Engineer: The target is an ArsR family transcriptional regulator from a Candidatus Woesearchaeota archaeon.

Target sequence: MSKYKEMILSVLSKTGIKSTNEILEELQKKANKVINWHALYRVLMELQSEGKIERLESKAGFFWKKK

Starting antibody Fv, numbered sequentially along each chain: VH: QVQLPESGPRLVKPSETLSLTCSVSGESISNSDSYWTWIRQHPGKGLEWIGNIYYDGSTKYSPSLKTRLTISIDTSKNQFYLRLNSATAADTAVYYCARGLQKYAEGNWIPLGIDVWGQGTTVTVSS VL: DIVMTQSPLSLPVTPGEPASISCRSSQSYDDSDEFSSADWYLQKPGQSPQLLIYLKSDRASGVPDRFSGSGSGTYFTLKISRVEAEDVGVYYCMQKTDDTSTFGQGTKVEIK

This is the structural model for those sequences.
Amino acid sequence: MSKYKEMILSVLSKTGIKSTNEILEELQKKANKVINWHALYRVLMELQSEGKIERLESKAGFFWKKK
Amino acid sequence: QVQLPESGPRLVKPSETLSLTCSVSGESISNSDSYWTWIRQHPGKGLEWIGNIYYDGSTKYSPSLKTRLTISIDTSKNQFYLRLNSATAADTAVYYCARGLQKYAEGNWIPLGIDVWGQGTTVTVSS
Amino acid sequence: DIVMTQSPLSLPVTPGEPASISCRSSQSYDDSDEFSSADWYLQKPGQSPQLLIYLKSDRASGVPDRFSGSGSGTYFTLKISRVEAEDVGVYYCMQKTDDTSTFGQGTKVEIK
């Protein structure tokens, strides 16, 4: 299991949206380490498939919010 | 409407090169939102990925076929090609060309699935 | 290198009932920096494959909402909430990474 799932859920909300880069920045600050963008994206897709978060697609990229 | 007819010889002799063409219509092969792929299906078996070619000419190949495999693109003809050297009977299959979608997001390419498939062409490798 | 193992390989179904197909990757990405996603394809008898699900859970255009996908770790699932006669065929999962794509061996769904 990805060790960052709970931390991701803590930085998301049901009312606001965040890009993958915004989530990445917040996680790196909280974990005090460099985190790979694709590794984060893989965990975000997993949380979405579990019904815990929602992906919103735009021309600017993918955005995420808590369900 | 995107269409992807495959063409090429249906019979190939062992040790010779298997060569196929995919003619793309309804979309420019240079569209960065798409990548182009070859997949095959042996008689009575499942799907096997062969390789991809991208709009910038870069390729990714199945490790099992890599040493014999070339995928190439001709933007002026809106076609991409499969060449598989040193054919054996094990290369007998239905060959599909297909379009994969991709999206550039936040500095990264994300593949979105293989959404348009050709009708397939049967190639037999036999003496 | 990567092996995708589908279960079951044969799935006889009764129309109106649910069905579930699983796919397991031989390689865990829990600690990997590599991109990984999962797709599902259906090949109806005599036809080319068609995309059902991409990125683990997204339905392709025109795919009915009775089809749903999910995945956690190395394990991926396709569910059909109410099977219809037109759903017969062979279902394939595919895992895509930065460098490779790998199909599962297929699950044949047929009316019993």
């Amino acid at each position: 299991m990805s060790k960052y799932k709970e931390m991701i859920l803590s930085v998301l909300s049901k009312t606001g949206i965040k890009s993958t880069n915004e989530i990445l920045e917040e996680l790196q600050k909280k974990a005090n380490k460099v985190i790979n963008w694709h590794a984060l994206y893989r965990v975000l897709m997993e949380l979405q498939s579990e019904g815990k978060i929602e992906r919103l697609e735009s021309k600017a990229g993918f955005f995420w919010k808590k369900k | 409407q995107v269409q992807l007819p495959e063409s090429g010889p249906r019979l190939v002799k062992p040790s010779e090169t298997l060569s196929l063409t995919c003619s793309v219509s309804g979309e420019s092969i240079s569209n960065s939102d798409s990548y182009w792929t070859w997949i095959r299906q042996h008689p009575g078996k499942g799907l096997e990925w062969i390789g991809n070619i991208y709009y910038d000419g870069s390729t990714k190949y199945s490790p099992s076929l890599k040493t014999r495999l070339t995928i190439s693109i001709d933007t002026s003809k809106n076609q991409f090609y499969l060449r598989l050297n040193s054919a054996t009977a094990a290369d007998t299959a239905v060959y599909y060309c297909a379009r994969g979608l991709q999206k550039y997001a936040e500095g990264n390419w994300i593949p979105l699935g293989i959404d348009v498939w050709g009708q397939g062409t049967t190639v037999t490798v036999s003496s | 290198d990567i092996v995708m193992t589908q279960s079951p390989l044969s799935l006889p179904v009764t129309p109106g009932e649910p069905a579930s197909i699983s796919c397991r990757s031989s390689q865990s990405y829990d600690d990997s920096d590599e991109f990984s996603s999962a797709d599902w394809y259906l090949q109806k008898p005599g036809q080319s494959p068609q995309l059902l699900i991409y990125l683990k859970s997204d339905r392709a255009s025109g795919v009915p909402d009775r089809f749903s996908g999910s995945g956690s770790g190395t394990y991926f699932t396709l569910k059909i909430s109410r099977v219809e006669a037109e759903d017969v065929g062979v279902y394939y999962c595919m895992q895509k990474t930065d460098d490779t794509s790998t199909f599962g061996q297929g699950t044949k769904v047929e009316i019993k």

All structures and binding outcomes here are predictions, untested by experiment.

Is the variant with light-chain S32V and L55R predicted to bind more strongly than the starting design, our first reference?

Analyst: No, it is predicted to bind more weakly, with no reliable placement on the target. In the reference, the backbone of S32 in CDR-L1 hydrogen-bonds to target R42, and L55 in CDR-L2 rests against target M45. Arginine may suit that greasy contact poorly, but either edit could be responsible.

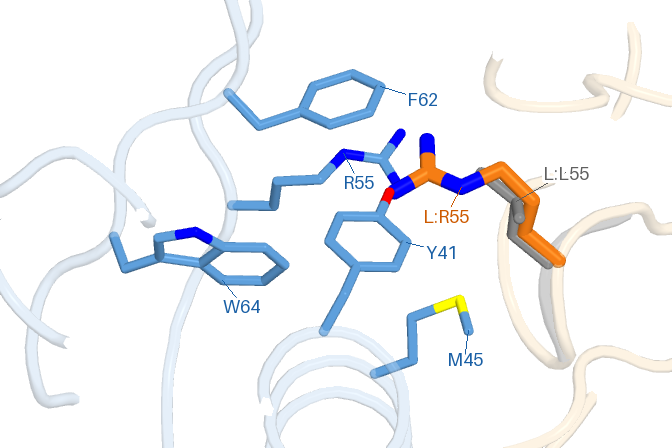
Light-chain L55R overlaid on the earlier pose near target Y41, M45 and R55, with the old side chain gray, the new one orange and target residues blue. These views use one predicted model apiece and draw its polar contacts as dashes; the text goes by what most predictions agree on, which may be fewer bonds.

Engineer: True or false: with heavy-chain I110T and light-chain S36M, predicted binding falls below the reference.

Analyst: True, and the pose becomes uncertain. I110 in CDR-H3 sits against target W37, Y41 and F62, an aromatic patch that threonine would probably cover less well. S36 in CDR-L1 only grazes target R42 and M45. The two effects can't be separated here.

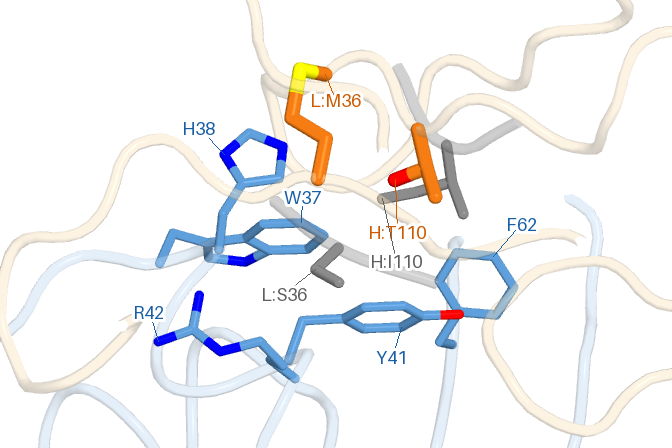
Heavy-chain I110T and light-chain S36M with target W37, H38, Y41, R42 and F62.

Engineer: Do heavy-chain I110T and L112W make a better or a worse binder?

Analyst: Neither; it is predicted to stay comparable, so the reference stands. T110 keeps target W37 and Y41 but loses F62. Nearby in CDR-H3, L112 only brushes F62, whereas tryptophan lies against target R55, E57 and F62. The larger ring may make up for what threonine gives away.

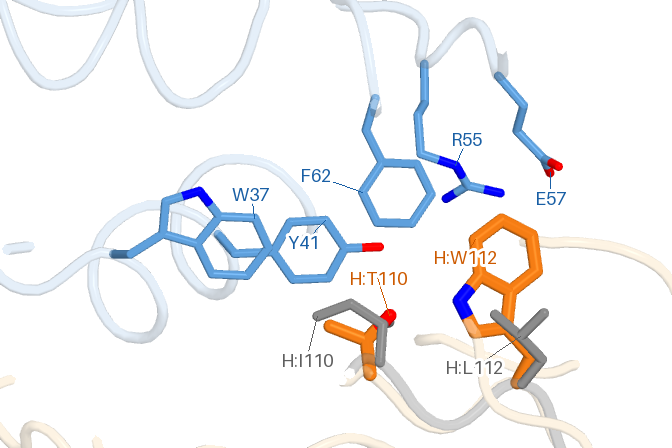
Heavy-chain I110T and L112W with target W37, Y41, R55, E57 and F62.

Engineer: Explain whether heavy-chain E106H gains or loses affinity.

Analyst: It loses predicted affinity and has no dependable pose. E106 in CDR-H3 hydrogen-bonds to target S19, T20 and N21, including the backbone of the last two. They lie at the start of a helix, where exposed backbone NH groups welcome a carboxylate. Histidine probably can't reproduce that network.

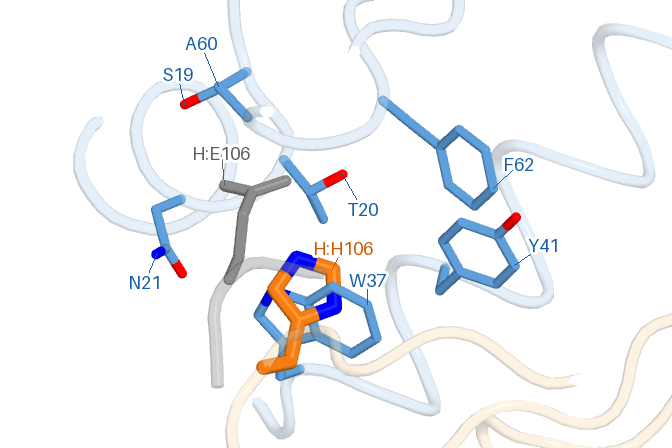
Heavy-chain E106H overlaid on the earlier pose near target S19, T20, N21 and W37.

Engineer: Does heavy-chain N108H bind more tightly than the reference?

Analyst: Yes, much more tightly by prediction, and it becomes the reference. This CDR-H3 position touches target W37 and H38 before and after, but a ring plausibly fits those aromatic neighbours better than an amide. The light-chain D33 backbone also gains a hydrogen bond to target H38, while light-chain F35 and G73 lose their contacts with target Y41 and E46, respectively.

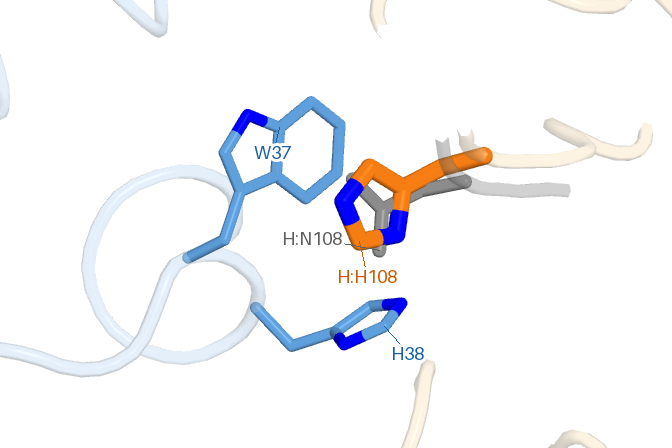
Heavy-chain N108H with target W37 and H38.

Engineer: Does light-chain S36R show enhanced affinity?

Analyst: No, predicted affinity is greatly diminished. Like serine, arginine makes only glancing contact with target R42 and M45. The light-chain D30 backbone gains a hydrogen bond to R42, but light-chain S37 loses M45. Added bulk or positive charge near R42 may disturb the loop.

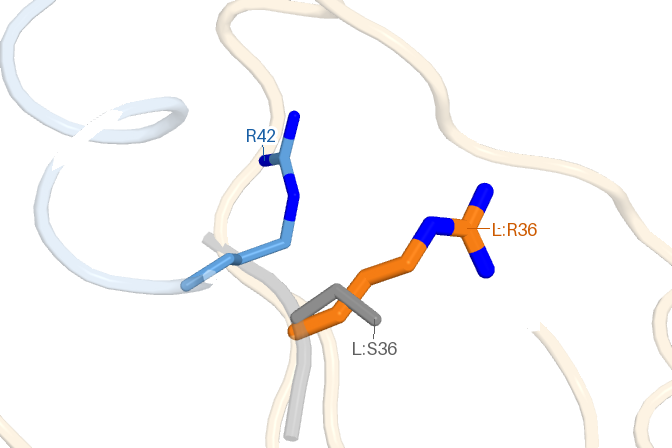
Light-chain S36R with target R42.

Engineer: Is the variant with heavy-chain I110L and light-chain S57T predicted to bind more strongly?

Analyst: No, far more weakly. Leucine keeps the same aromatic partners, and T57 in CDR-L2 retains serine's hydrogen bond to target Q48 and contact with S49. The losses appear in CDR-L1, where light-chain D33, E34 and S37 let go of target H38, R42 and M45, respectively. This round can't say which edit causes them.

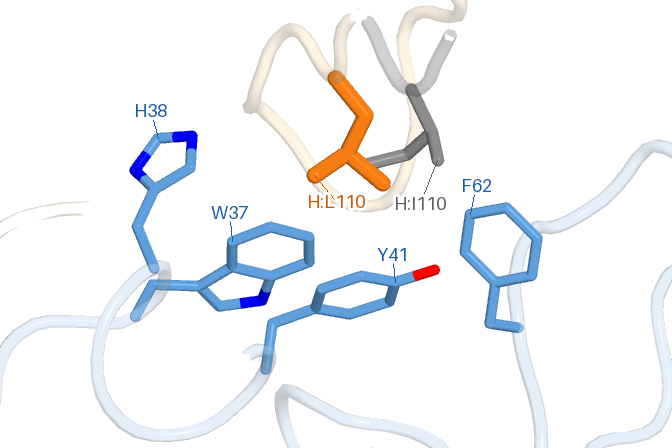
Heavy-chain I110L with target W37, H38, Y41 and F62.

Engineer: True or false: with heavy-chain A105S and light-chain Y29F, the design no longer binds as well as the reference.

Analyst: False; it is predicted to bind better, and both edits carry forward. A105 in CDR-H3 simply touches target F62, while serine hydrogen-bonds to that residue's backbone and contacts G61. Heavy-chain L112 also settles against F62. In CDR-L1, F29 keeps tyrosine's packing and backbone hydrogen bond with target R42, so that hydroxyl seems dispensable. Serine's new bond is a plausible reason, though neither edit is tried alone.

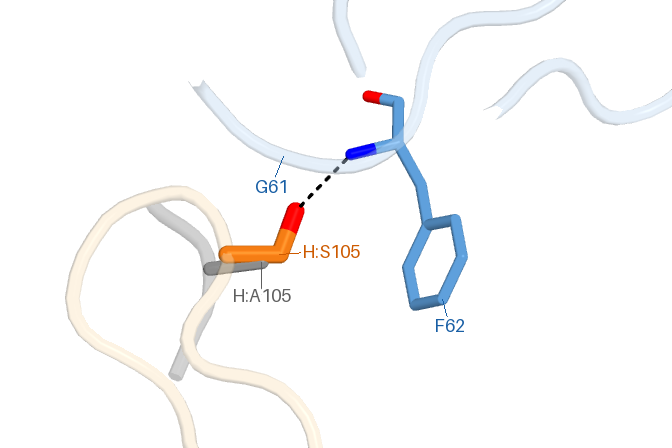
Heavy-chain A105S with target G61 and F62.

Engineer: Do heavy-chain H108E and light-chain Y54W make a better or a worse binder?

Analyst: A much worse one in the predictions, with no trustworthy pose. In this reference, H108 lies against target W37 and H38 and hydrogen-bonds to the latter. Glutamate removes the ring that seems to suit them. Framework Y54 hardly reaches target R55, but the bulkier tryptophan could share the blame.

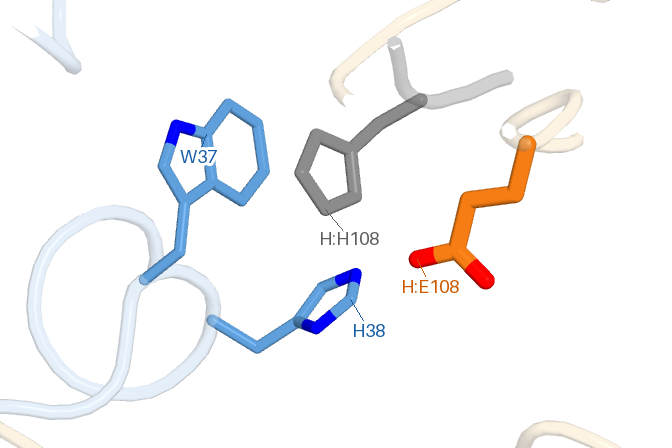
Heavy-chain H108E overlaid on the earlier pose near target W37 and H38.

Engineer: Explain whether heavy-chain I110F with light-chain F29H gains or loses affinity.

Analyst: It loses a great deal of predicted affinity, although both positions keep their partners. Elsewhere, a few contacts form, but heavy-chain H108 loses its hydrogen bond to target H38, heavy-chain L112 leaves target F62, and light-chain S37 leaves target M45. The larger F110 may displace its neighbours, or H29 may suit target R42 less well.

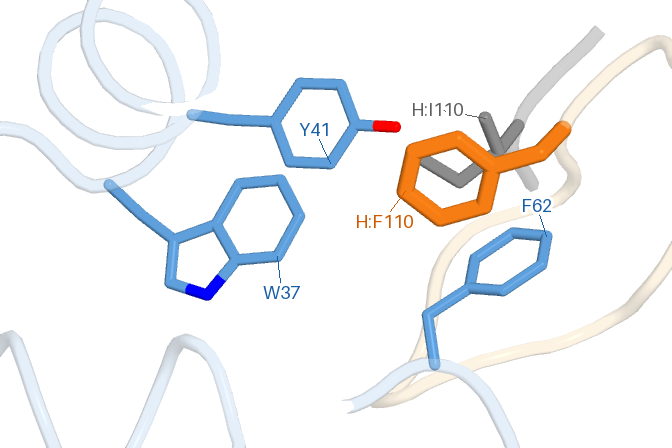
Heavy-chain I110F with target W37, Y41 and F62.

Engineer: Does heavy-chain I110L with light-chain D58N bind more tightly?

Analyst: No, it is predicted to bind far less tightly, and its placement is unreliable. D58 in CDR-L2 hydrogen-bonds to target Q48 and forms a salt bridge with target R55. Neutral asparagine can't keep that charge pairing, though leucine's different branching at the aromatic patch may also matter.

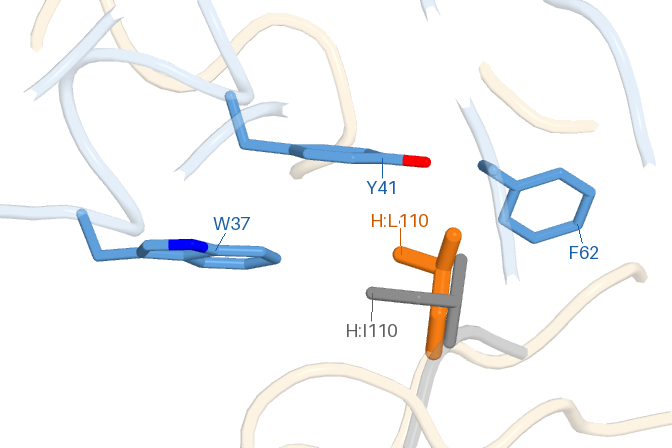
Heavy-chain I110L overlaid on the earlier pose near target W37, Y41 and F62.

Engineer: Does light-chain D33R show enhanced affinity?

Analyst: No, computed affinity drops sharply, and no convincing pose emerges. D33 bonds to target H38 through its backbone, which arginine could do in principle. The likelier trouble is a long, positive side chain in an acidic loop facing target R42.

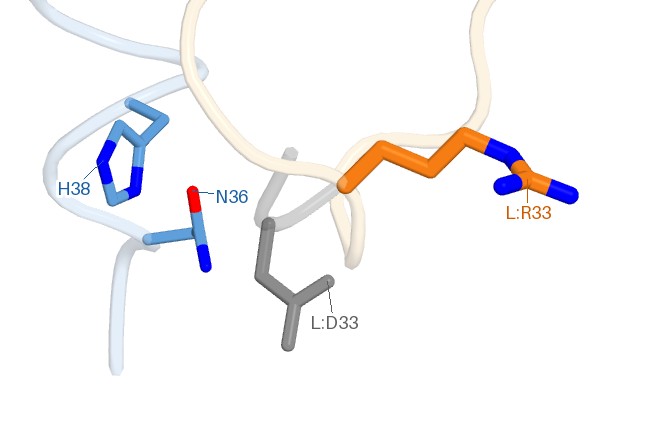
Light-chain D33R with target N36 and H38.

Engineer: Is light-chain S57T alone predicted to bind more strongly?

Analyst: No, much more weakly. Threonine keeps target Q48 and S49, but light-chain D58 loses its hydrogen bond to Q48 and light-chain S37 loses target M45. The extra methyl may crowd a snug site. This edit could account for the drop in round seven without any help from heavy-chain I110L.

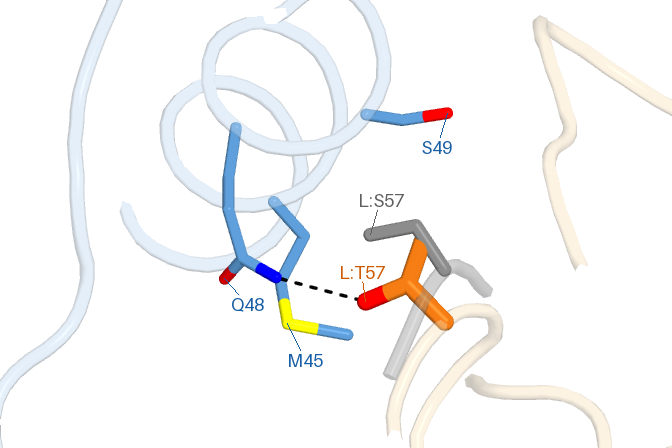
Light-chain S57T with target M45, Q48 and S49.

Engineer: True or false: with heavy-chain K103Y and light-chain S37L, predicted binding falls below the reference.

Analyst: True, far below. Tyrosine at this CDR-H3 position keeps target S58, G61 and F62 but gives up lysine's salt bridge with target E57. L37 in CDR-L1 adds target Y41 to its M45 contact, yet heavy-chain S105, H108 and L112 all lose interactions. The missing charge is a reasonable suspect, as is leucine's bulk.

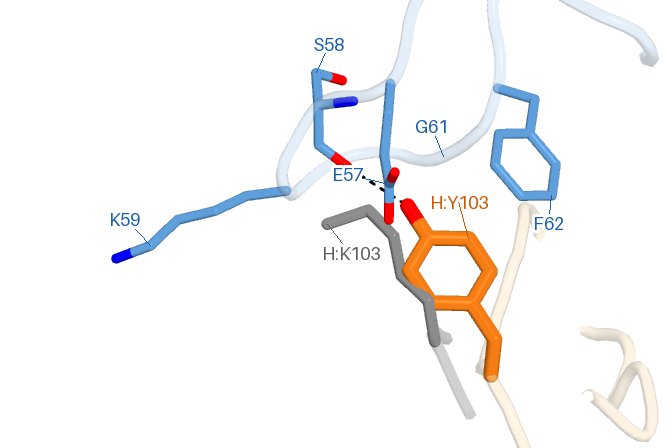
Heavy-chain K103Y with target E57, S58, G61 and F62.

Engineer: Do light-chain S32W and S36W make a better or a worse binder?

Analyst: A far worse one, by prediction, without a credible pose. S32 offers a backbone hydrogen bond to target R42, and S36 sits at the fringe of R42 and M45. Two tryptophans may be incompatible with the loop shape that the small serines allow.

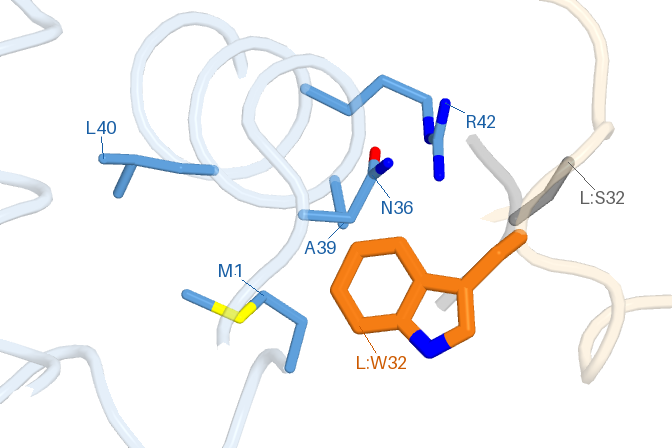
Light-chain S32W overlaid on the earlier pose near target M1, N36, A39 and R42.

Engineer: Explain whether heavy-chain K103R with light-chain K56I gains or loses affinity.

Analyst: It gains predicted affinity and becomes the reference. R103 keeps the salt bridge with target E57 and the F62 contact, while releasing S58 and G61. In CDR-L2, K56 touches target M45 and S49, and isoleucine keeps only M45. A hydrophobic side chain may suit that methionine better, but the contacts don't clearly explain the gain, and neither edit is isolated.

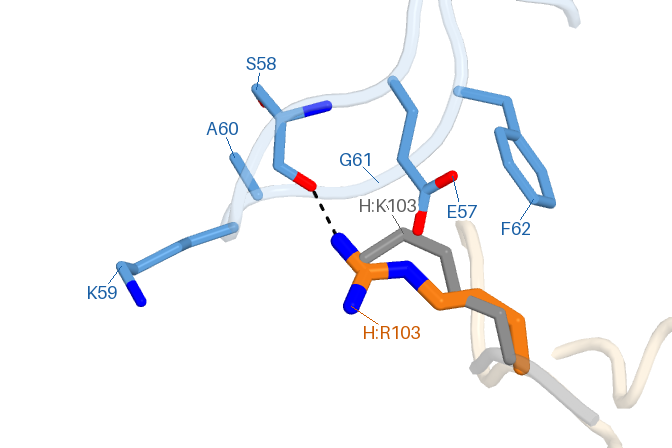
Heavy-chain K103R with target E57, S58, G61 and F62.

Engineer: Which design is best overall?

Analyst: This last one, predicted to bind far better than the start, with a confidently modelled interface. It carries heavy-chain K103R, A105S and N108H, plus light-chain Y29F and K56I.

Final sequence: VH: QVQLPESGPRLVKPSETLSLTCSVSGESISNSDSYWTWIRQHPGKGLEWIGNIYYDGSTKYSPSLKTRLTISIDTSKNQFYLRLNSATAADTAVYYCARGLQRYSEGHWIPLGIDVWGQGTTVTVSS VL: DIVMTQSPLSLPVTPGEPASISCRSSQSFDDSDEFSSADWYLQKPGQSPQLLIYLISDRASGVPDRFSGSGSGTYFTLKISRVEAEDVGVYYCMQKTDDTSTFGQGTKVEIK

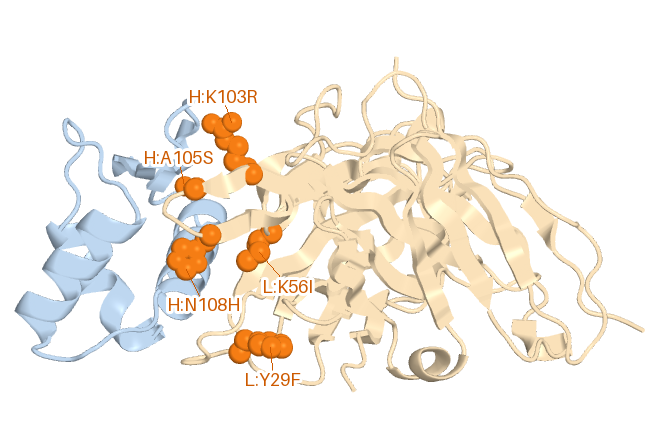
The final complex, with the target pale blue, the binder pale orange and side chains that differ from the start as orange spheres.

Engineer: What does this target want from a binder?

Analyst: On the heavy chain, the predictions favor histidine at 108 against target W37 and H38, and glutamate at 106 for target S19, T20 and N21. Those have single-edit support. Paired edits suggest a positive charge at 103 for target E57, serine at 105 for the target F62 backbone, and keeping isoleucine at 110 on the aromatic patch, although threonine is tolerated alongside heavy-chain W112.

On the light chain, they favor an acidic CDR-L1 whose backbone meets target H38 and R42, with phenylalanine at 29, aspartate at 33 and small residues at 32, 36 and 37. In CDR-L2, they favor hydrophobic residues at 55 and 56 against target M45, serine at 57 by target Q48, and aspartate at 58 for target R55. Again, much of this rests on paired edits.

The clearest things to avoid are histidine at heavy-chain 106, arginine at light-chain 33 or 36, and even the small step to threonine at light-chain 57. Removing either salt bridge or adding bulk to the CDR-L1 serines also accompanies weaker predicted binding.